# Fitting a minibinder to a Helicobacter DUF306 protein

The binder covers a mostly β-strand surface of a DUF306 domain-containing protein from Helicobacter, along with neighbouring loops and part of a helix.

Target: MRVLWVLLFGLMCSVLNASESLLGVSAYTLAKVGRFEVESMQLGEYEIIVPYEVENAFLSFAGSQVNGIVGCNSFFAPYQAQGGGKVLVVGAGGLTRKMCASSIESNIEAIFAKNFYGRFIVQGSDELIELVGDNGFRIRLVPSLSLEP

Starting minibinder, 73 residues: DEDEEKGEYEVEFFDPEKGQAFDVRFEVKLVSDESYPEFVEQMRAALEERGVDPERFAETFMQLYLALLEEAQ

This is the structural model for those sequences.
Amino acid sequence: MRVLWVLLFGLMCSVLNASESLLGVSAYTLAKVGRFEVESMQLGEYEIIVPYEVENAFLSFAGSQVNGIVGCNSFFAPYQAQGGGKVLVVGAGGLTRKMCASSIESNIEAIFAKNFYGRFIVQGSDELIELVGDNGFRIRLVPSLSLEP
Amino acid sequence: DEDEEKGEYEVEFFDPEKGQAFDVRFEVKLVSDESYPEFVEQMRAALEERGVDPERFAETFMQLYLALLEEAQ
């Protein structure tokens, strides 16, 4: 009798935790803040801090679409929250393909464009949000309001 | 004459279901809203050629087109 009740409470607690979205930051945080600067990316062991020479490295989450410039070309994709906001799913999107002014911009953009789609775990803090993809790609976002005077 | 007035453009599409990204090269005379139907026709054809459902990208087409227009002036 007591063992059965403990198992039921344990199961209910697990269900309640799953339904509450306990991350602190979430995919809903992205939509609420709206615009972020891309601080850095990581692909496997390679960390890429976006250099100051890259004039544009931002993402805007508006409604059900994410858009931005990470390099020189314009990016657009639908997005949605899953798992109570623990998971961000970046859907079928597109990128313009003009020649960038510098190889630095082209390189930053190539890393971004090849990896920013599909499923991401949302983690970090309100000051720095990290999106972790299934293939070892990570992208780190800082709210634009905290960076812009 | 049309070749000299048409721009050569490239866009990339991302298909998360197949885990693929691919480029589409095309030529179009970018003028305000007049070229949008031709742009969409070319993008849909390229997607269909690759076995990708163009309806999944319907909202993306307009955003890409507007970005290309802004770049062209």
């Amino acid at each position: 009798m007591r063992v059965l009740w403990v198992l039921l409470f344990g199961l209910m607690c697990s269900v309640l935790n799953a339904s509450e979205s306990l991350l602190g930051v979430s995919a809903y945080t992205l939509a609420k803040v709206g615009r972020f600067e891309v601080e850095s990316m990581q692909l496997g062991e390679y960390e890429i801090i976006v250099p100051y020479e890259v004039e544009n490295a931002f993402l805007s989450f508006a409604g059900s679409q994410v858009n931005g410039i990470v390099g020189c070309n314009s990016f657009f994709a639908p997005y949605q929250a899953q798992g109570g906001g623990k998971v961000l799913v970046v859907g079928a999107g597109g990128l313009t393909r003009k020649m960038c002014a510098s190889s630095i911009e082209s390189n930053i953009e190539a890393i971004f464009a090849k990896n920013f789609y599909g499923r991401f775990i949302v983690q970090g803090s309100d000051e720095l949000i990290e999106l972790v993809g299934d293939n070892g790609f990570r992208i780190r976002l800082v709210p634009s309001l905290s960076l812009e005077p | 004459d049309e070749d000299e007035e048409k721009g050569e453009y490239e866009v990339e599409f991302f298909d998360p279901e197949k885990g693929q990204a691919f480029d589409v090269r095309f030529e179009v005379k970018l003028v305000s809203d007049e070229s949008y139907p031709e742009f969409v026709e070319q993008m849909r054809a390229a997607l269909e050629e690759r076995g990708v459902d163009p309806e999944r990208f319907a909202e993306t087409f307009m955003q890409l087109y507007l970005a290309l227009l802004e770049e062209a002036q």

The binder's first strand pairs with the target's backbone from Gly93 to Arg97, and its second helix lies across the same stretch and the target's Phe76. All structures and outcomes here are computed, and none has been confirmed by experiment. Each mutant is compared with the baseline, the best design so far.

## 1. Thr60Val

What is the likely effect of Thr60Val?

Result: Likely a large gain in binding. Position 60, in the second helix, keeps its contact with the target's Gly93 and adds Phe76. The binder's Leu64 also reaches that ring, and its Glu59 gains a backbone hydrogen bond to the target's Gln65, though Phe14 loses the target's Tyr117. Trading a hydroxyl for a methyl probably suits this nonpolar patch. This mutant becomes the baseline.

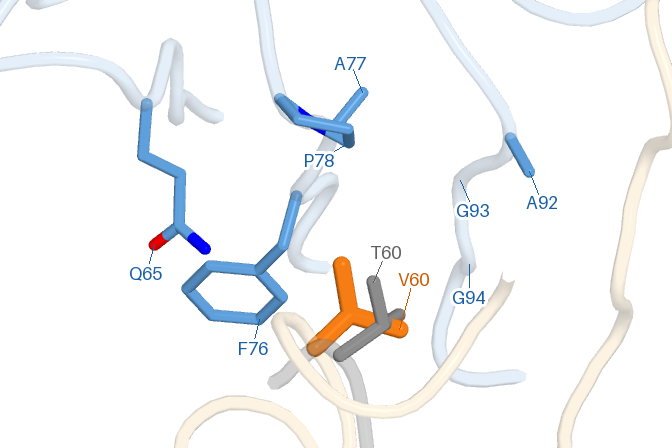
Thr60Val near Phe76 and Gly93, with the old side chain gray, the new one orange and target residues blue. The close-ups each come from a single predicted structure, whose polar contacts are dashed; the text goes by what most predictions agree on, which may be fewer bonds.

## 2. Phe14Pro/Gln63Asn

Would the binder bind better or worse after Phe14Pro/Gln63Asn?

Result: Far worse, by prediction, with no reliable bound arrangement. In the baseline, Phe14 pairs its backbone with the target's Gly93 and Gln63 rests against the target's Phe76. Proline lacks an amide hydrogen and may disrupt the strand pairing, but the shorter asparagine could also contribute.

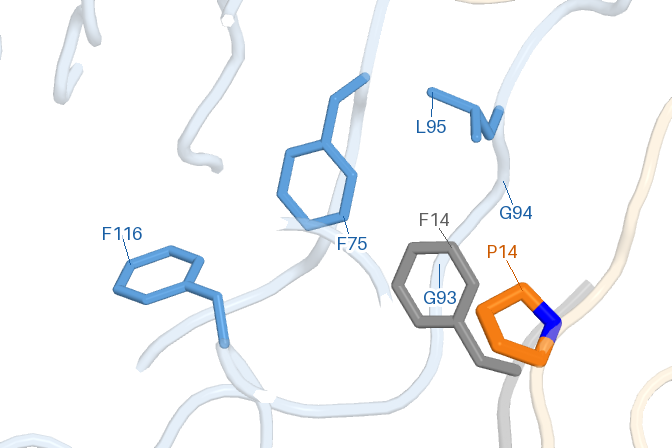
Phe14Pro beside the target's Gly93, Gly94 and Leu95.

## 3. Glu10Phe

Is Glu10Phe a help, a hindrance or neither?

Result: Neither, in the prediction. This first-strand position loses its salt bridge to the target's Arg97 but keeps the backbone hydrogen bond and still lies against it. The charge appears dispensable.

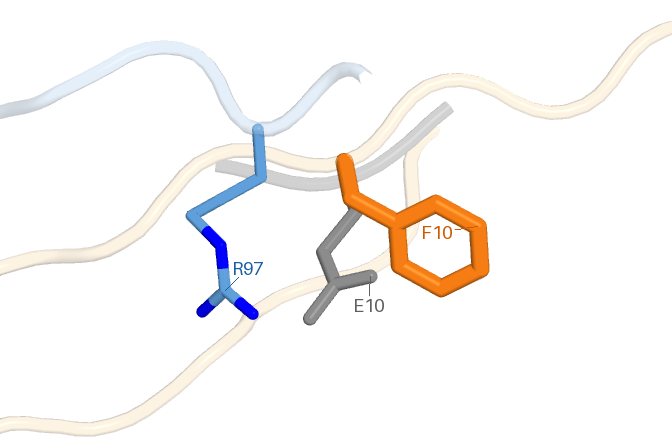
Glu10Phe beside the target's Arg97.

## 4. Glu10Asp/Phe13Leu

Does Glu10Asp/Phe13Leu gain or lose affinity?

Result: It loses predicted affinity. Asp10 still touches the target's Arg97, but both the salt bridge and the backbone hydrogen bond go. Position 13 only grazes the target's Gly93 and Gly94 either way. Aspartate favors strands poorly and may loosen the pairing, although neither replacement is tested alone.

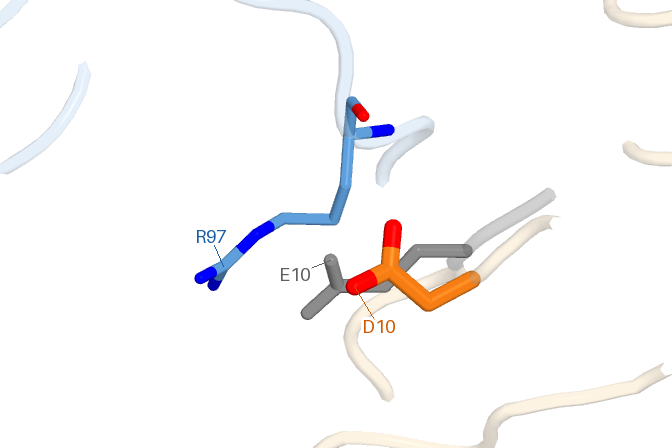
Glu10Asp beside the target's Arg97.

## 5. Glu10Ile

If Glu10Ile were made, would binding suffer?

Result: No, it is expected to hold steady. Isoleucine gives up the salt bridge and keeps the backbone bond to the target's Arg97, again suggesting that pairing matters more than charge. The binder's Phe14 regains the target's Tyr117 without evident benefit.

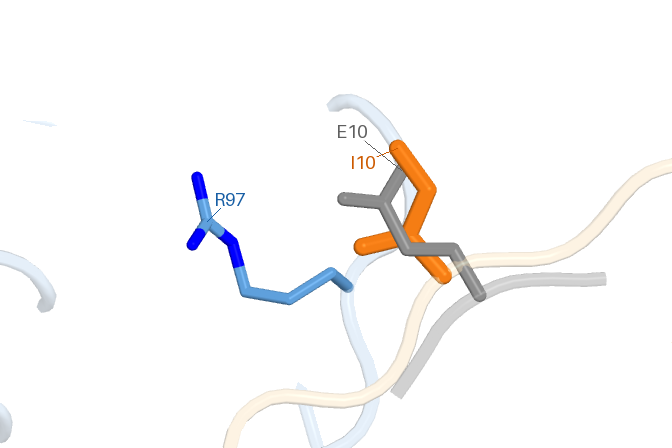
Glu10Ile beside the target's Arg97.

## 6. Pro16Lys

What is the likely effect of Pro16Lys?

Result: Likely a loss in binding. Pro16, in the loop after the first strand, nestles against the target's Gly91, Ala92 and Tyr117. Lysine keeps only Tyr117, and the binder's Glu71 loses its hydrogen bond to the target's Thr96. A compact, rigid ring probably fits here better than a flexible, charged chain.

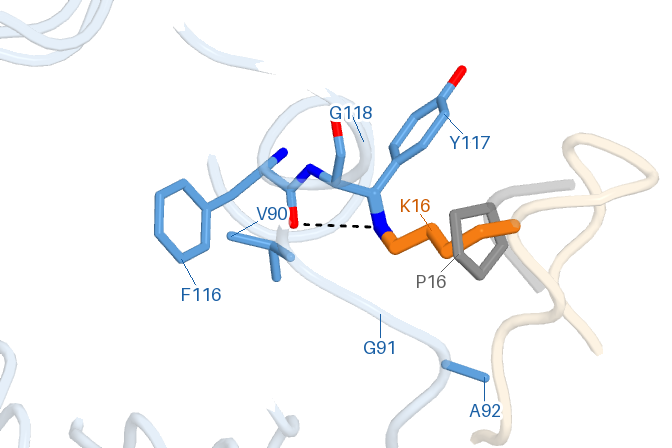
Pro16Lys near the target's Gly91, Ala92 and Tyr117.

## 7. Phe14His/Phe57Thr

Would the binder bind better or worse after Phe14His/Phe57Thr?

Result: Far worse, according to the model. His14 keeps its backbone pairing and adds a hydrogen bond to the backbone of the target's Ala113, but leaves Gly94 and Leu95. In the second helix, Phe57 covers the target's Ala92 and Gly93, whereas threonine just brushes Ala92. The binder's Glu10 also loses its backbone bond. New polar contacts apparently cannot repay the combined loss of nonpolar surface.

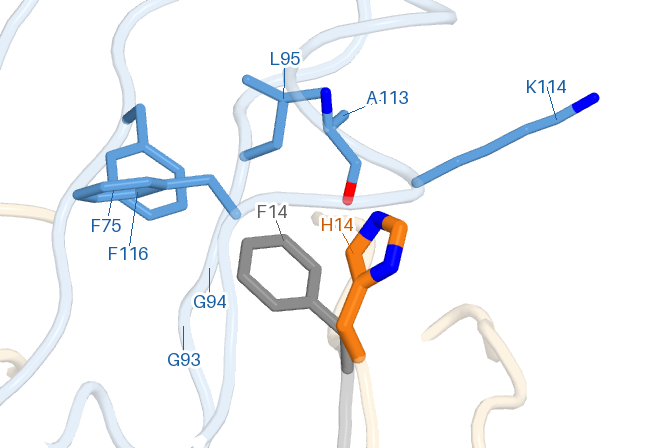
Phe14His near the target's Gly93, Leu95 and Ala113.

## 8. Glu59Arg

Is Glu59Arg a help, a hindrance or neither?

Result: Neither, really, as modelled. This second-helix position keeps its backbone bond to the target's Gln65, while arginine adds a hydrogen bond to the target's Ser64 and touches Pro78. Those gains may only offset the cost of ordering a long side chain.

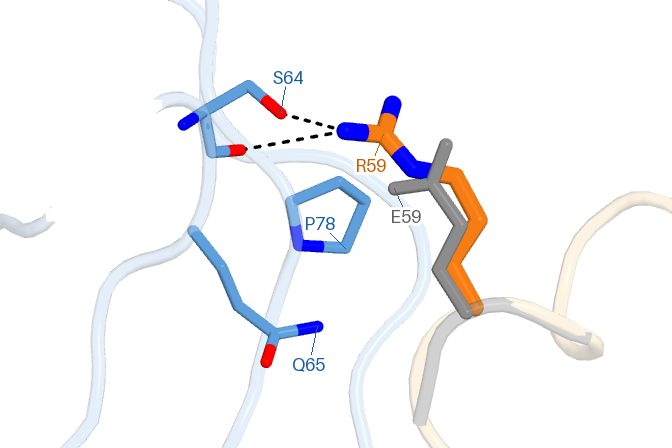
Glu59Arg near the target's Ser64, Gln65 and Pro78.

## 9. Gly19Arg/Glu59Pro

Does Gly19Arg/Glu59Pro gain or lose affinity?

Result: It gains predicted affinity. Arg19, in the second strand, only skims the target's Tyr117, as glycine does, and Pro59 keeps the backbone bond to the target's Gln65. The binder's Val60 shifts from the target's Gly93 to Ala77. These small changes do not explain the gain or show which replacement supplies it. Both enter the baseline.

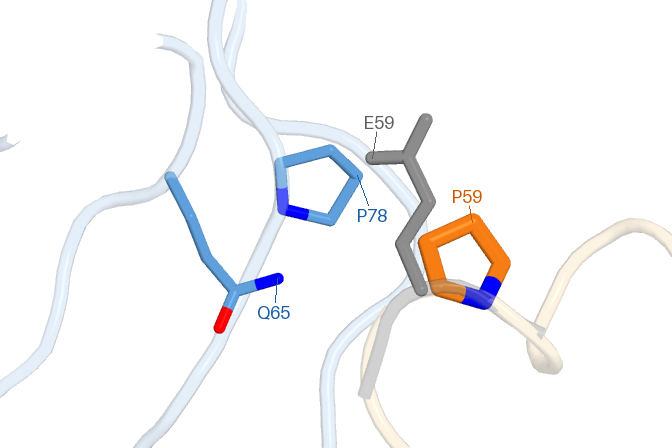
Glu59Pro near the target's Gln65 and Pro78.

## 10. Leu64Pro/Glu71Lys

If Leu64Pro/Glu71Lys were made, would binding suffer?

Result: Yes, severely in the prediction, which no longer places the binder with confidence. The baseline's Leu64 bridges the target's Phe76, Gly94 and Leu95, and its Glu71 lies against the target's Lys98. A mid-helix proline could distort the helix, and Lys71 could repel Lys98; either might be responsible.

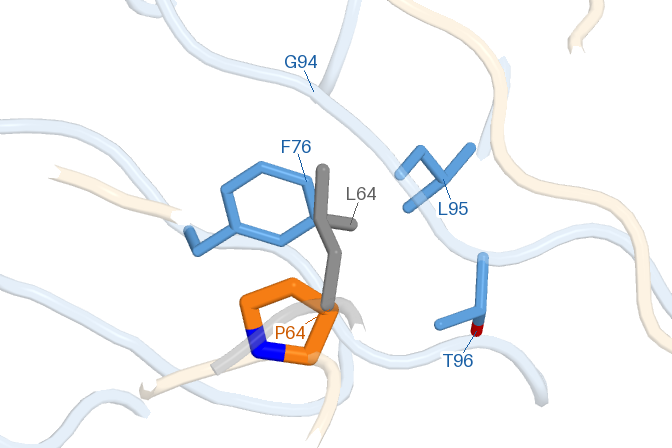
Leu64Pro near the target's Phe76, Gly94 and Leu95.

## 11. Lys18Thr/Phe22Tyr

What is the likely effect of Lys18Thr/Phe22Tyr?

Result: Likely no real change. Neither loop position 18 nor second-strand position 22 makes lasting contact with the target, before or after.

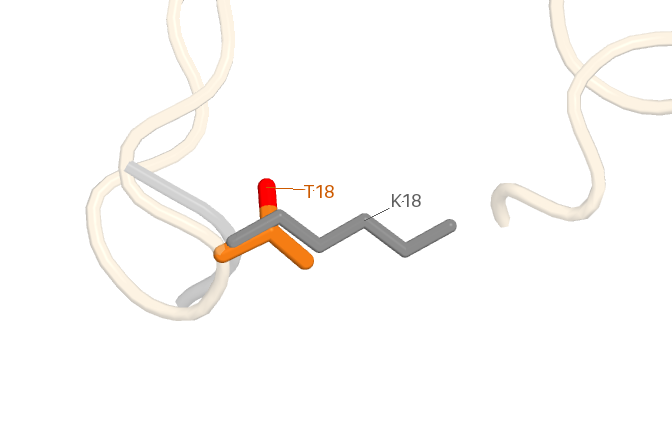
Lys18Thr, with no target residue close enough to draw.

## 12. Ala67His

Would the binder bind better or worse after Ala67His?

Result: Much worse, the model suggests. The binder's Ala67, in the second helix, sits against the target's Phe76. Histidine keeps that contact and adds the target's Ser74, so no lost contact explains the drop. Its polar ring may be too bulky for the gap.

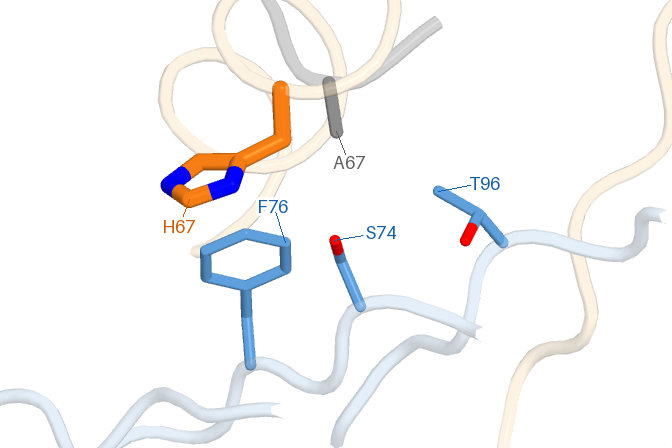
Ala67His near the target's Ser74, Phe76 and Thr96.

## 13. Val60His/Glu71Trp

Is Val60His/Glu71Trp a help, a hindrance or neither?

Result: A large predicted hindrance. His60 adds a hydrogen bond to the target's Gln65 and reaches Pro78, while Trp71 extends from the target's Lys98 to Arg97. However, the binder's Phe14 loses the target's Leu95 and Ala113, and its Gln63 leaves Phe76. One or both larger rings may push the binder out of its fit.

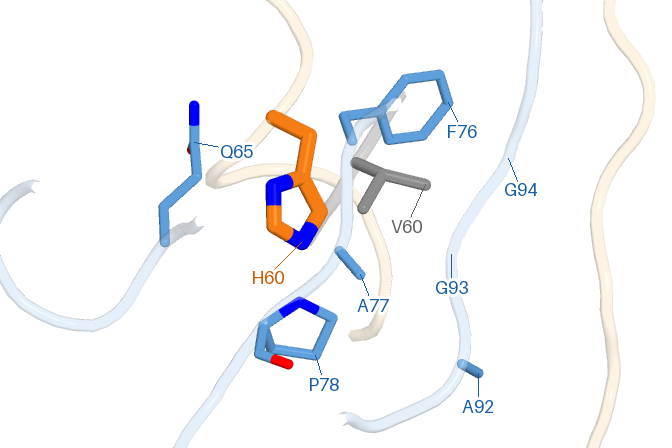
Val60His near the target's Gln65, Phe76, Ala77 and Pro78.

## 14. Phe14Ile/Val28Met

Does Phe14Ile/Val28Met gain or lose affinity?

Result: It gains computed affinity. Ile14 keeps the backbone pairing and trades the target's Gly94, Leu95 and Ala113 for Phe75, Gly93 and Tyr117, while the binder's Glu12 settles against Leu95. A branched, strand-favoring side chain plausibly suits this hydrophobic site. Position 28, in the second strand, has no steady contact either way but could act through the fold. Both replacements join the baseline.

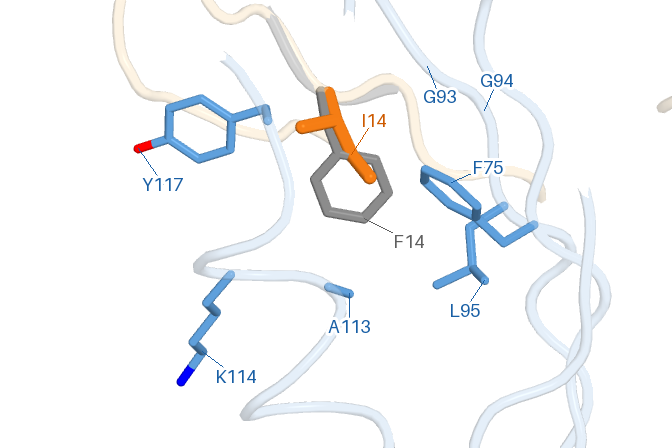
Phe14Ile near the target's Phe75, Gly93 and Tyr117.

## 15. Arg56Pro

If Arg56Pro were made, would binding suffer?

Result: No, it should hold steady in the model. Either residue only grazes the target's Ala92, and the early part of a helix often accommodates proline.

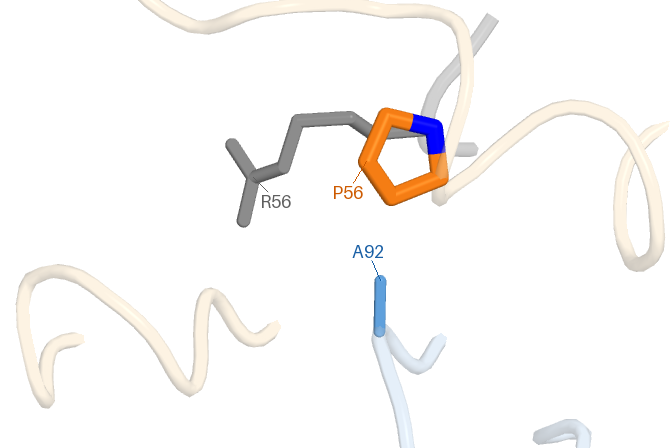
Arg56Pro near the target's Ala92.

## 16. Val60Ser

What is the likely effect of Val60Ser?

Result: Likely a large loss in binding. Valine fits against the target's Phe76, Ala77 and Gly93, which serine hardly reaches, and the binder's Ile14 also loses Gly93. As with threonine, a hydroxyl seems a poor substitute for nonpolar bulk.

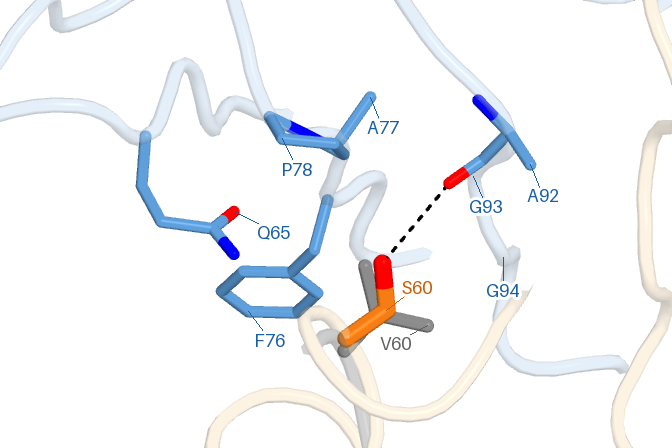
Val60Ser near the target's Phe76, Ala77 and Gly93.

## 17. Ile14Val/Pro16Ala

Would the binder bind better or worse after Ile14Val/Pro16Ala?

Result: Far worse, by prediction. Val14 keeps its backbone bond, but its side chain loses the target's Phe75 and Gly93. Ala16 loses the target's Gly91 and Ala92. Both still touch Tyr117, yet together the smaller residues probably leave this patch underfilled.

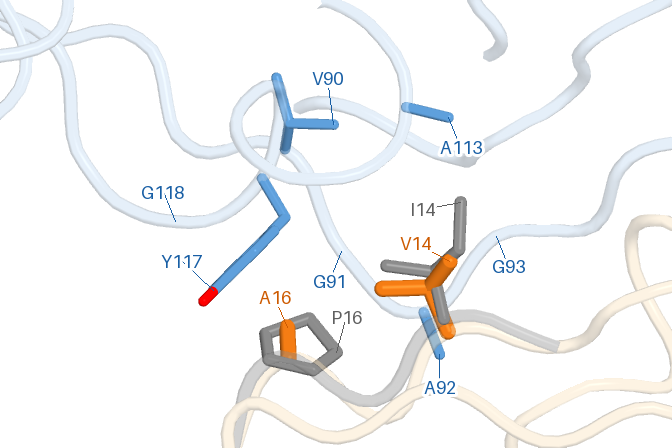
Ile14Val/Pro16Ala near the target's Gly91, Ala92, Gly93 and Tyr117.

## 18. Glu27Thr/Ala46Gly

Is Glu27Thr/Ala46Gly a help, a hindrance or neither?

Result: Neither, as computed. Position 27 in the second strand and position 46 in the first helix form no steady target contact in either version. The baseline stands.

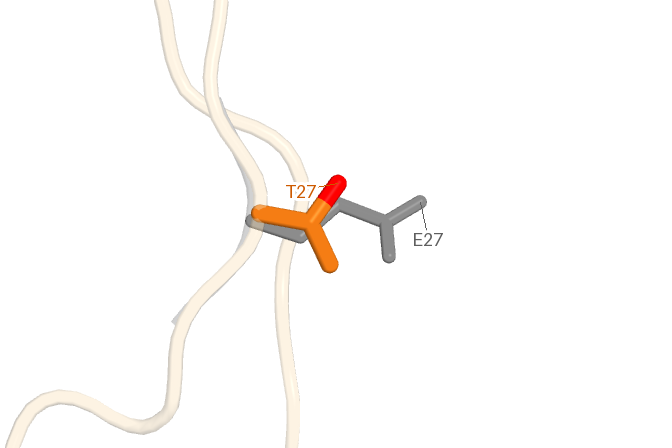
Glu27Thr, with no target residue close enough to draw.

## The best design

Mutant 14 is the best overall, carrying Phe14Ile/Gly19Arg/Val28Met/Glu59Pro/Thr60Val. It is predicted to bind far better than the start, with a confidently modelled interface.

Final sequence: DEDEEKGEYEVEFIDPEKRQAFDVRFEMKLVSDESYPEFVEQMRAALEERGVDPERFAPVFMQLYLALLEEAQ

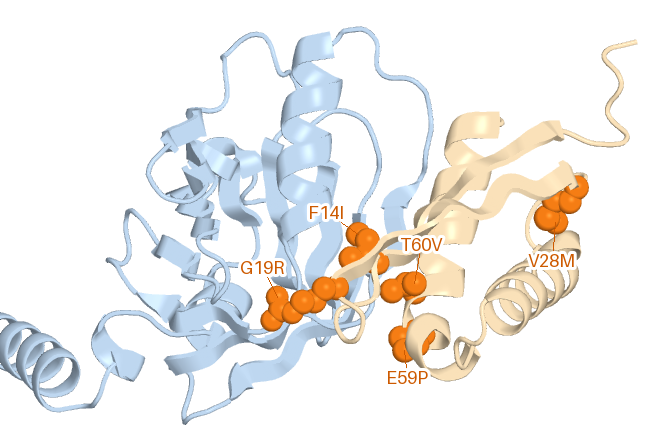
The final complex, with the target pale blue, the binder pale orange and changed side chains as orange spheres.

## What this target wants

The predictions favor a strand whose positions 10, 12 and 14 pair with the backbone of the target's Arg97, Leu95 and Gly93. Position 10 accepts glutamate, phenylalanine or isoleucine. The best design fills the patch around the target's Phe75, Ala92 and Tyr117 with Ile14 and Pro16, and its Arg19 and Asp23 form salt bridges with the target's Asp134 and Arg97, although neither bridge is tested alone.

On the second helix, the predictions favor a compact nonpolar valine at 60 and a small alanine at 67, both against the target's Phe76. Hydrophobic Phe57 and Leu64 cover the neighbouring strand, but are only ever replaced alongside other residues. Positions 56 and 59 are tolerant, even of proline.

Avoid serine or threonine at 60, histidine at 67 and lysine at 16. Paired replacements also caution against proline at 14 or 64, histidine at 14 or 60, and shrinking 14 and 16 together. Snug nonpolar fit and intact backbone pairing appear to matter more than extra contacts.